Mutations in a minibinder against a Pseudocercospora YCII-related domain-containing protein

Target sequence: MNTWLVRIPNAPGTAEDQAKIHHAHTAHNMSLLAAGKIVFGGEIRGHQEDNDKDPRPGGTVKGSAFVIQADTEIDVWTMVQDDPYATSGTWKVVDAEITPVKVTVVRPL

Starting binder sequence: PLSPKTREKIERFREQILSLLGGDDEEFDEMVREYIEEMDGAEETDEAKSEALMEFFEESKKYLASKQ

Predicted starting complex, target first:
Amino acid sequence: MNTWLVRIPNAPGTAEDQAKIHHAHTAHNMSLLAAGKIVFGGEIRGHQEDNDKDPRPGGTVKGSAFVIQADTEIDVWTMVQDDPYATSGTWKVVDAEITPVKVTVVRPL
Amino acid sequence: PLSPKTREKIERFREQILSLLGGDDEEFDEMVREYIEEMDGAEETDEAKSEALMEFFEESKKYLASKQ
């Protein structure tokens, strides 16, 4: 079992499309969490300067980040590709980054 | 054309598939070369590149399954 940091930028101009399918994306993530595949997941946010330029509540969401437990990078790609954000084209999957990591600390927020 | 980072992703994926195949596989390496050449010669949107990458990963997994 290995651990992977996954960062996936949003495709440009897709915030509204993501909002429409956010519940399906959340359900997919909850399934992976229940299966013990996700250590954490969340949204990549802009720097403070970028958020100040964006009038939307909570600022600009730039993409998604996860720490995933999987035996291989192949398994990680499978989990990414099955996500509604990937199948809808609202993630820029071609620019996704997968980095092997070791989790040394974690606590609930 | 494919970015250096995307090429690294393809190479890591290739290495994992070959490991599961038990070593070198010329047919699979030709699949990888054809994918890279197609993407380097094509003018594609980021969405089309993402779909092509995901399709290549799926075809690679199908190839692996056909050898088991």
């Amino acid at each position: 079992m290995n651990t992977w940091l996954v960062r996936i930028p949003n495709a440009p101009g897709t915030a509204e499309d993501q909002a429409k399918i956010h519940h399906a994306h959340t359900a997919h993530n909850m399934s992976l969490l229940a299966a013990g595949k996700i250590v954490f997941g969340g949204e990549i946010r802009g720097h403070q300067e970028d958020n100040d330029k964006d009038p939307r509540p909570g600022g600009t969401v730039k993409g998604s980040a996860f720490v995933i437990q999987a035996d291989t990078e192949i398994d990680v790609w499978t989990m990414v590709q099955d996500d509604p954000y990937a199948t809808s084209g609202t993630w820029k999957v071609v620019d996704a980054e997968i980095t092997p990591v070791k989790v040394t600390v974690v606590r609930p927020l | 054309p494919l970015s250096p980072k995307t090429r690294e992703k393809i190479e890591r994926f290739r290495e994992q598939i070959l490991s599961l195949l038990g070593g070198d596989d010329e047919e699979f390496d030709e699949m990888v070369r054809e994918y890279i050449e197609e993407m380097d010669g094509a003018e594609e949107t980021d969405e089309a590149k993402s779909e092509a990458l995901m399709e290549f990963f799926e075809e690679s997994k199908k190839y692996l399954a056909s050898k088991q």

All structures and outcomes here are model predictions, and none has been checked by experiment.

Design 1. M54Q, in the binder's third helix, came out far behind the starting design in the prediction. M54 had rested against target Q81 and V93, with a backbone hydrogen bond to Q81. With glutamine the binder could not be placed reliably, perhaps because a polar amide is a poor partner for V93. The starting design remained the reference.

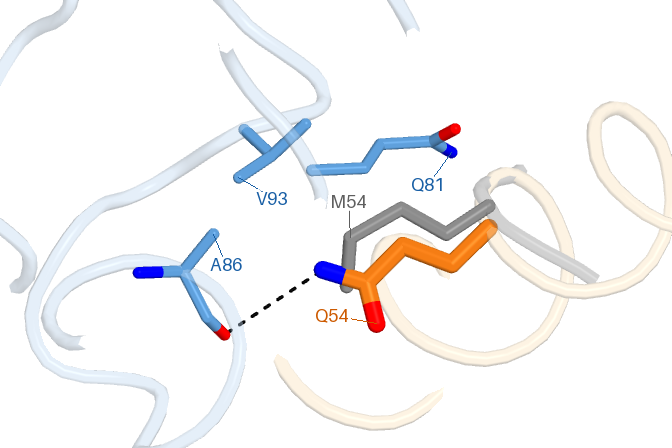
Binder mutation M54Q beside target Q81, A86 and V93, with the old side chain in gray, the new one in orange and target residues in blue. Only one of the repeated predictions is pictured each time, with dashes for its possible hydrogen bonds; the discussion ignores those that don't recur across predictions.

Design 2. With K5R, in the first helix, the modelled interface improved. Lysine and arginine both formed a salt bridge with target E97. Arginine's broad guanidinium group may pair better with the carboxylate, but the contacts alone did not explain the gain: binder T6 and E58 even lost their hydrogen bonds to the target's V94 backbone and Q81, respectively. K5R was carried forward as the new reference.

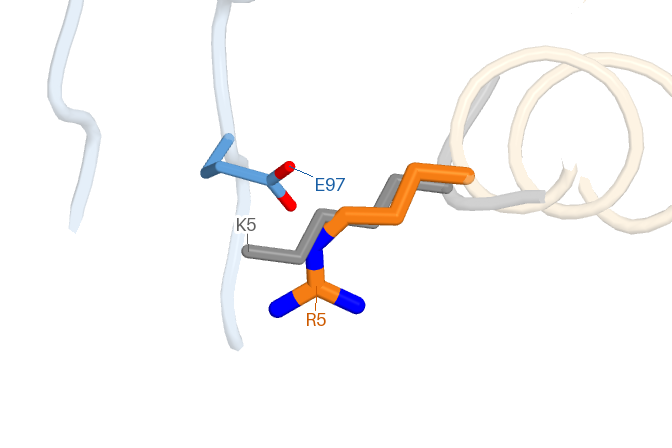
Binder mutation K5R with target E97.

Design 3. F13M/Q16L was far inferior to the reference by the score. In the first helix, F13 had lain against target I74, while Q16 had touched E73 and I74 and hydrogen-bonded to both backbones and to the E73 side chain. Leucine cannot make those bonds, and methionine lacks the flat ring. The binder's position became uncertain, and either mutation could have been responsible.

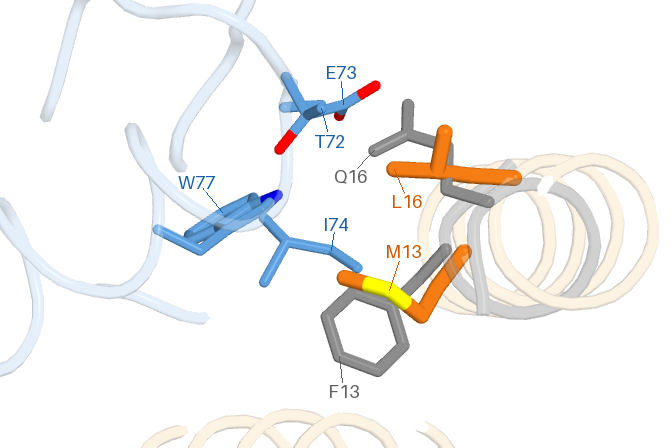
Binder mutations F13M/Q16L near target T72, E73, I74 and W77.

Design 4. F57Y was expected to hurt badly. F57, in the third helix, had nestled against target W77 and Q81, and the tyrosine variant had no dependable binding mode. Since tyrosine adds only a hydroxyl, the site may have little room at the ring's tip.

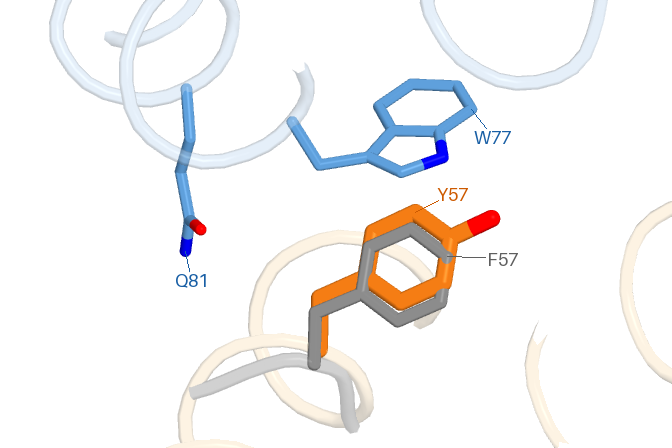
Binder mutation F57Y beside target W77 and Q81.

Design 5. The modelled interface deteriorated with I17V. This first-helix isoleucine had pressed against target I74, whereas valine, one carbon shorter, only grazed it. The extra reach probably mattered to this hydrophobic contact, and I17 was kept.

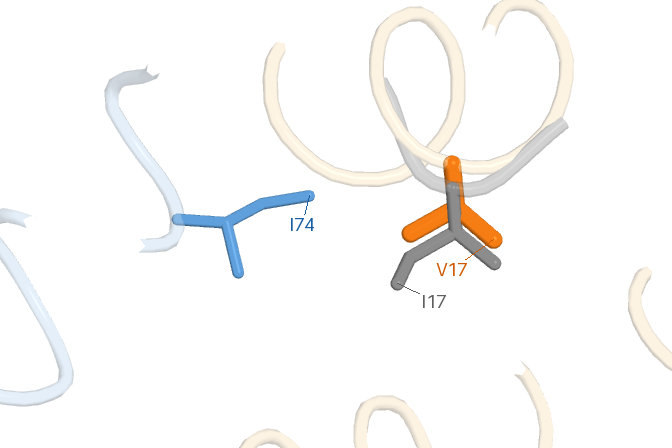
Binder mutation I17V with target I74.

Design 6. F57R fell far behind the reference in the prediction. The ring that had met target W77 and Q81 gave way to a long, charged chain, and the model found no convincing arrangement for the complex. As with tyrosine, the extra length may not have fitted.

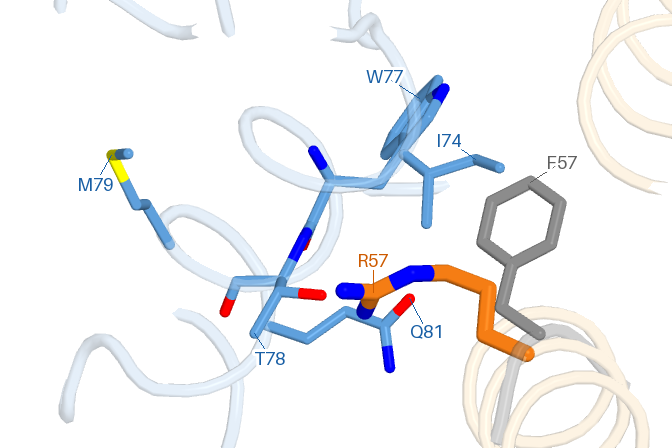
Binder mutation F57R, superimposed on the reference's pose, near target I74, W77, T78, M79 and Q81.

Design 7. By the score, L20K/F57Y was greatly inferior. L20, in the first helix, had only brushed target I74, while F57 had contacted W77 and Q81. The placement was again unreliable. F57Y had done the same alone, so this said little about lysine at position 20.

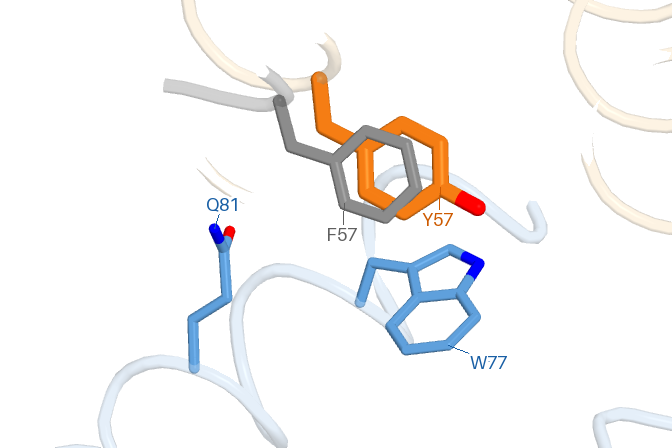
The F57Y mutation of binder variant L20K/F57Y, with target W77 and Q81.

Design 8. F13M/M54L made the modelled interface deteriorate sharply. It altered both the ring beside target I74 and the methionine beside Q81 and V93, leaving no trustworthy complex to inspect. Branched leucine might fit less well than flexible methionine, but its effect could not be separated from that of F13M.

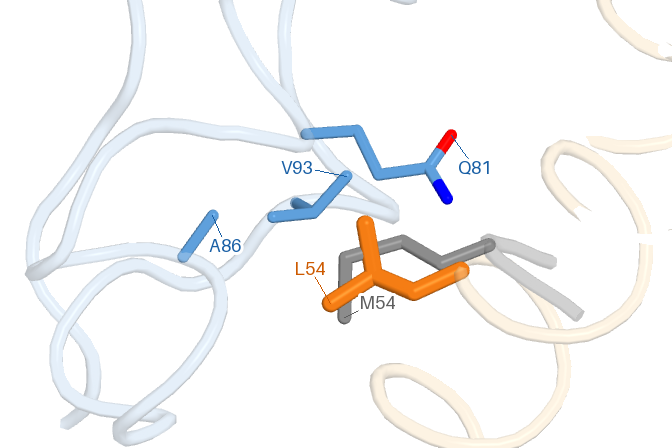
The M54L mutation of binder variant F13M/M54L, with target Q81, A86 and V93.

Design 9. M54F was expected to hurt severely. Methionine's contacts with target Q81 and V93 were replaced by no well-defined interface. Both a polar amide and a hydrophobic ring had now done poorly here, suggesting that the site needed methionine's slender shape as well as its nonpolar character.

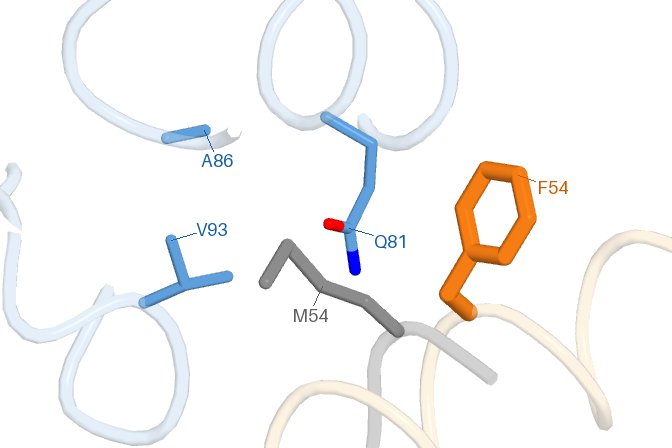
Binder mutation M54F near target Q81, A86 and V93.

Design 10. Q16K came out far behind in the prediction. Although lysine might have paired with target E73, the binder's position was left unresolved. Glutamine's amide, which had hydrogen-bonded at E73 and I74, probably suited this spot better than a longer, charged side chain.

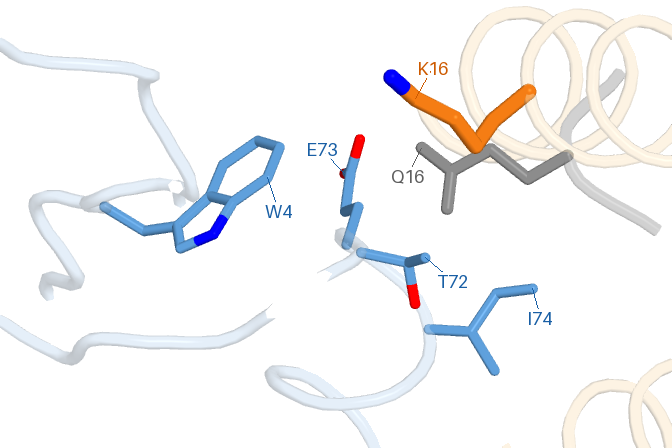
Binder mutation Q16K near target W4, T72, E73 and I74.

Design 11. For L20K/K61L, the modelled interface deteriorated greatly. L20 had made little contact, but K61, in the third helix, had lain along target I74 and hydrogen-bonded to T78. Leucine cannot supply that bond, which may explain why no reliable complex emerged, although K61L was not tried alone.

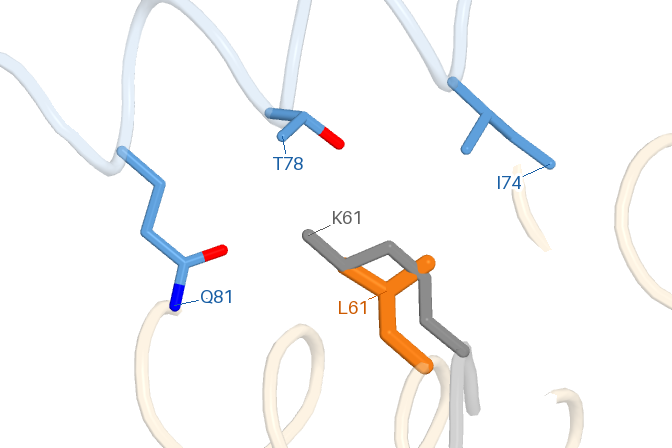
The K61L mutation of binder variant L20K/K61L, with target I74, T78 and Q81.

Design 12. R5E/L20Y proved far inferior by the score. It put a negative charge where R5 had paired with target E97, and a bulky ring where L20 had skimmed I74. The binder could not be positioned with confidence. Repulsion from E97 was a plausible cause, but the tyrosine may have contributed.

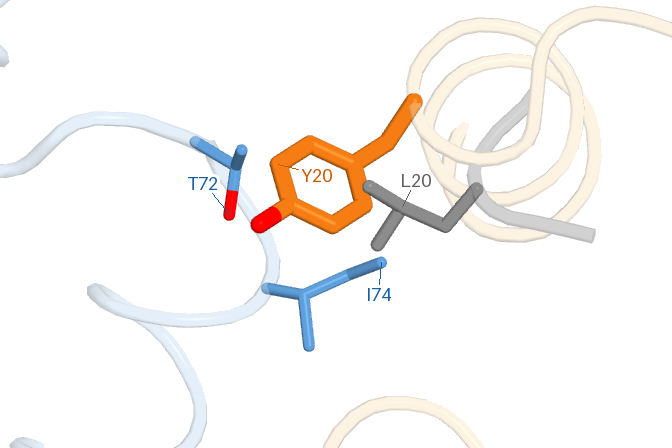
The L20Y mutation of binder variant R5E/L20Y, with target T72 and I74.

Design 13. Q16Y was expected to hurt a great deal. Glutamine's close fit against target E73 and I74 gave way to an uncertain binding mode. Together with the leucine and lysine variants, this suggested that the position favored a medium-sized, neutral, polar side chain.

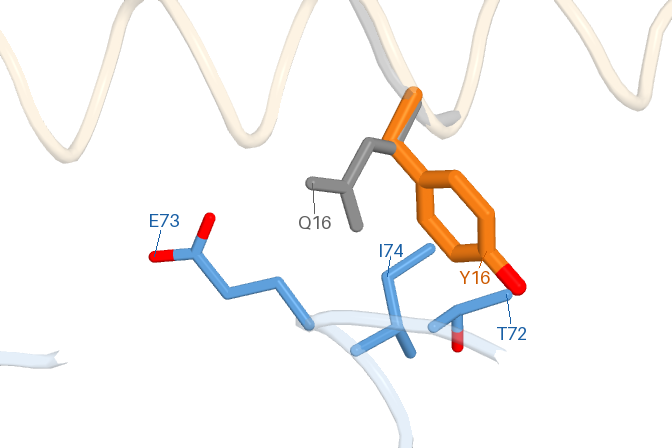
Binder mutation Q16Y, overlaid on the reference's pose, near target T72, E73 and I74.

Design 14. K9A landed far behind the reference in the prediction. From the first helix, K9 had stretched along target W77 and hydrogen-bonded to the backbone of V94 and A96 in a loop. Alanine has neither the reach nor the amino group, which probably explains why the model could not settle on a placement.

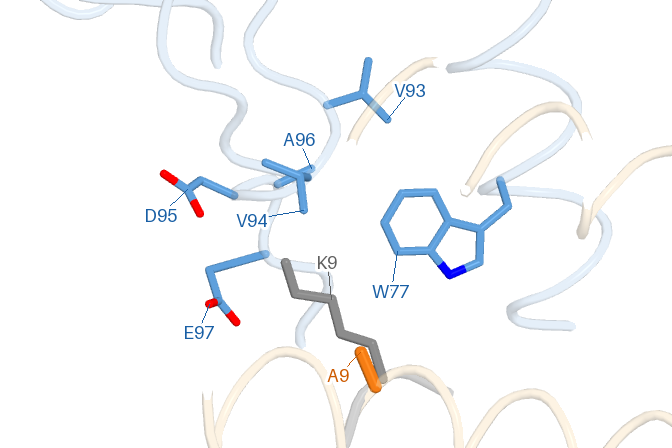
Binder mutation K9A, overlaid on the reference's pose, near target W77, V93, V94, D95, A96 and E97.

Design 15. With L20G, the modelled interface deteriorated. Leucine's light touch on target I74 disappeared, and glycine made no lasting contact. Binder D46 was no longer close to the like-charged target D95, but any relief was insufficient. Glycine may also have weakened the first helix.

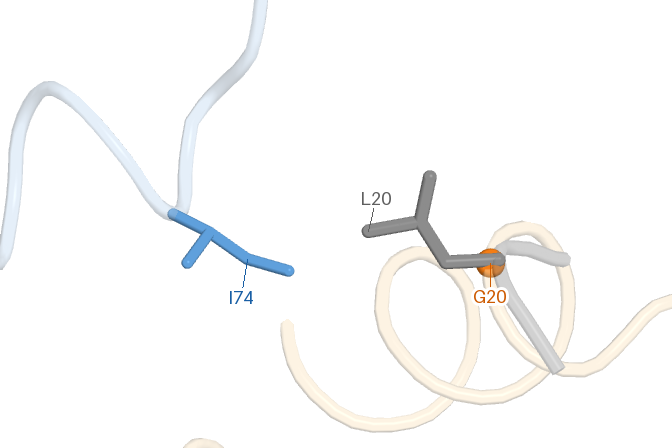
Binder mutation L20G with target I74.

Design 16. L20K/F57H came out far ahead in the prediction. K20 lay properly against target I74, which leucine had only brushed, presumably using its long hydrocarbon stem. H57 kept the contacts with target W77 and Q81 and added a hydrogen bond to Q81, while binder K9 lost its contact with W77. Histidine offers a polar ring without the length of tyrosine or arginine, which may explain the fit. Neither mutation was tried alone, so the gain belonged to the pair. It also showed that K20 could be accommodated, pointing to its partners in designs 7 and 11 as the likelier problems. This design, retaining R5, became the reference.

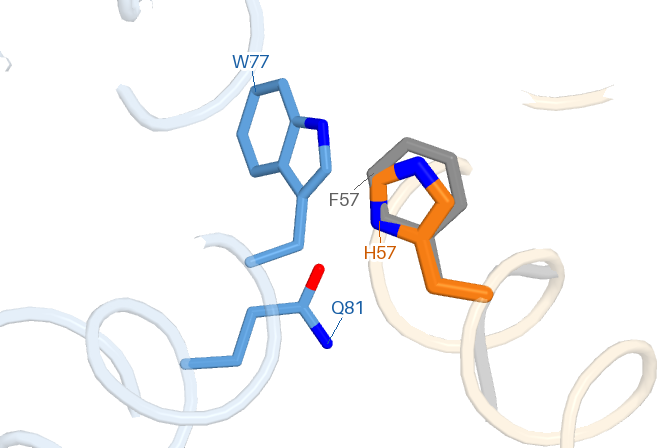
The F57H mutation of binder variant L20K/F57H, with target W77 and Q81.

Design 17. F13M was far inferior to the new reference by the score. F13 had spanned target I74 and W77, whereas methionine touched only W77. Binder K61 also lost its contact with I74, and a new contact between binder L53 and W77 did not compensate. The ring probably helped hold the binder against I74, and its loss may also have contributed in designs 3 and 8.

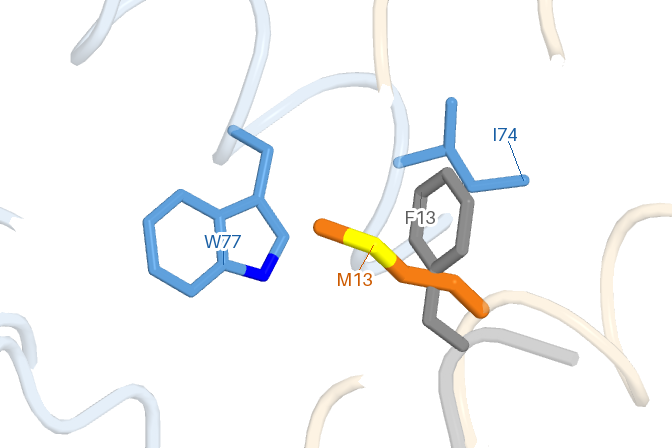
Binder mutation F13M beside target I74 and W77.

Design 18. L2M left the modelled interface essentially unchanged. Neither residue made steady contact with the target from this N-terminal loop. Binder L53 gained a contact with target W77, to no evident benefit, and the reference was kept.

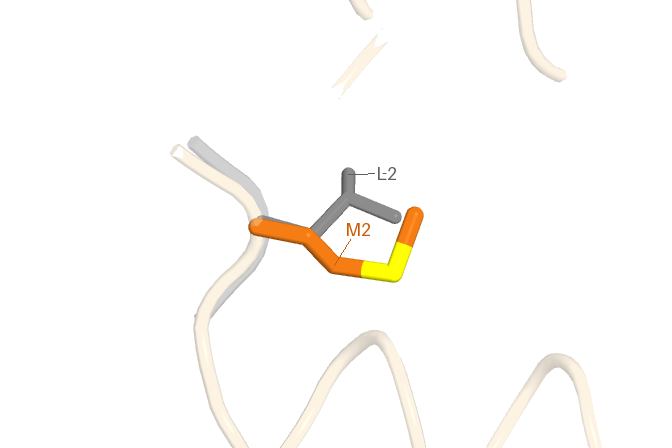
Binder mutation L2M, with no target residue close enough to be drawn.

The best overall was design 16, K5R/L20K/F57H, which came out far ahead of the start and had a confidently predicted interface.

Final binder sequence: PLSPRTREKIERFREQILSKLGGDDEEFDEMVREYIEEMDGAEETDEAKSEALMEFHEESKKYLASKQ

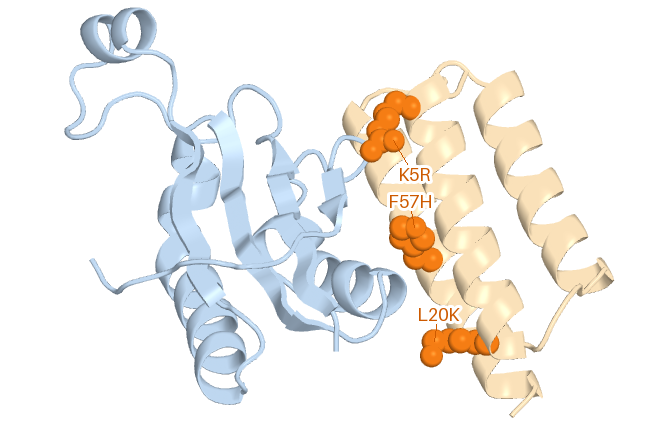
The whole final complex, with the target in pale blue, the binder in pale orange and the side chains that differ from the start as orange spheres.

Against this target, the predictions favored a binder that covered the helical patch at I74 and W77 with well-fitted side chains. On the binder, that meant an aromatic ring at 13, glutamine at 16, isoleucine at 17, and lysine at 20 combined with histidine at 57, the latter hydrogen-bonding to target Q81. Binder M54 lay against target Q81 and V93, and binder K61 reached I74 and T78.

Around that patch, the predictions favored arginine at binder position 5 for target E97 and lysine at 9 for the backbone of V94 and A96. The salt bridges from binder R12 to target E73 and binder D46 to target K92, and the contacts of binder K49 and S50 with the target's V93–V94 loop, persisted but were never probed by mutation.

The predictions argued against shortening binder residues 9, 17 or 20, removing the ring at 13, placing tyrosine or arginine at 57, and every replacement tried for Q16 or M54. An acid at 5 and leucine at 61 were also suspect, though each appeared only in a double mutant.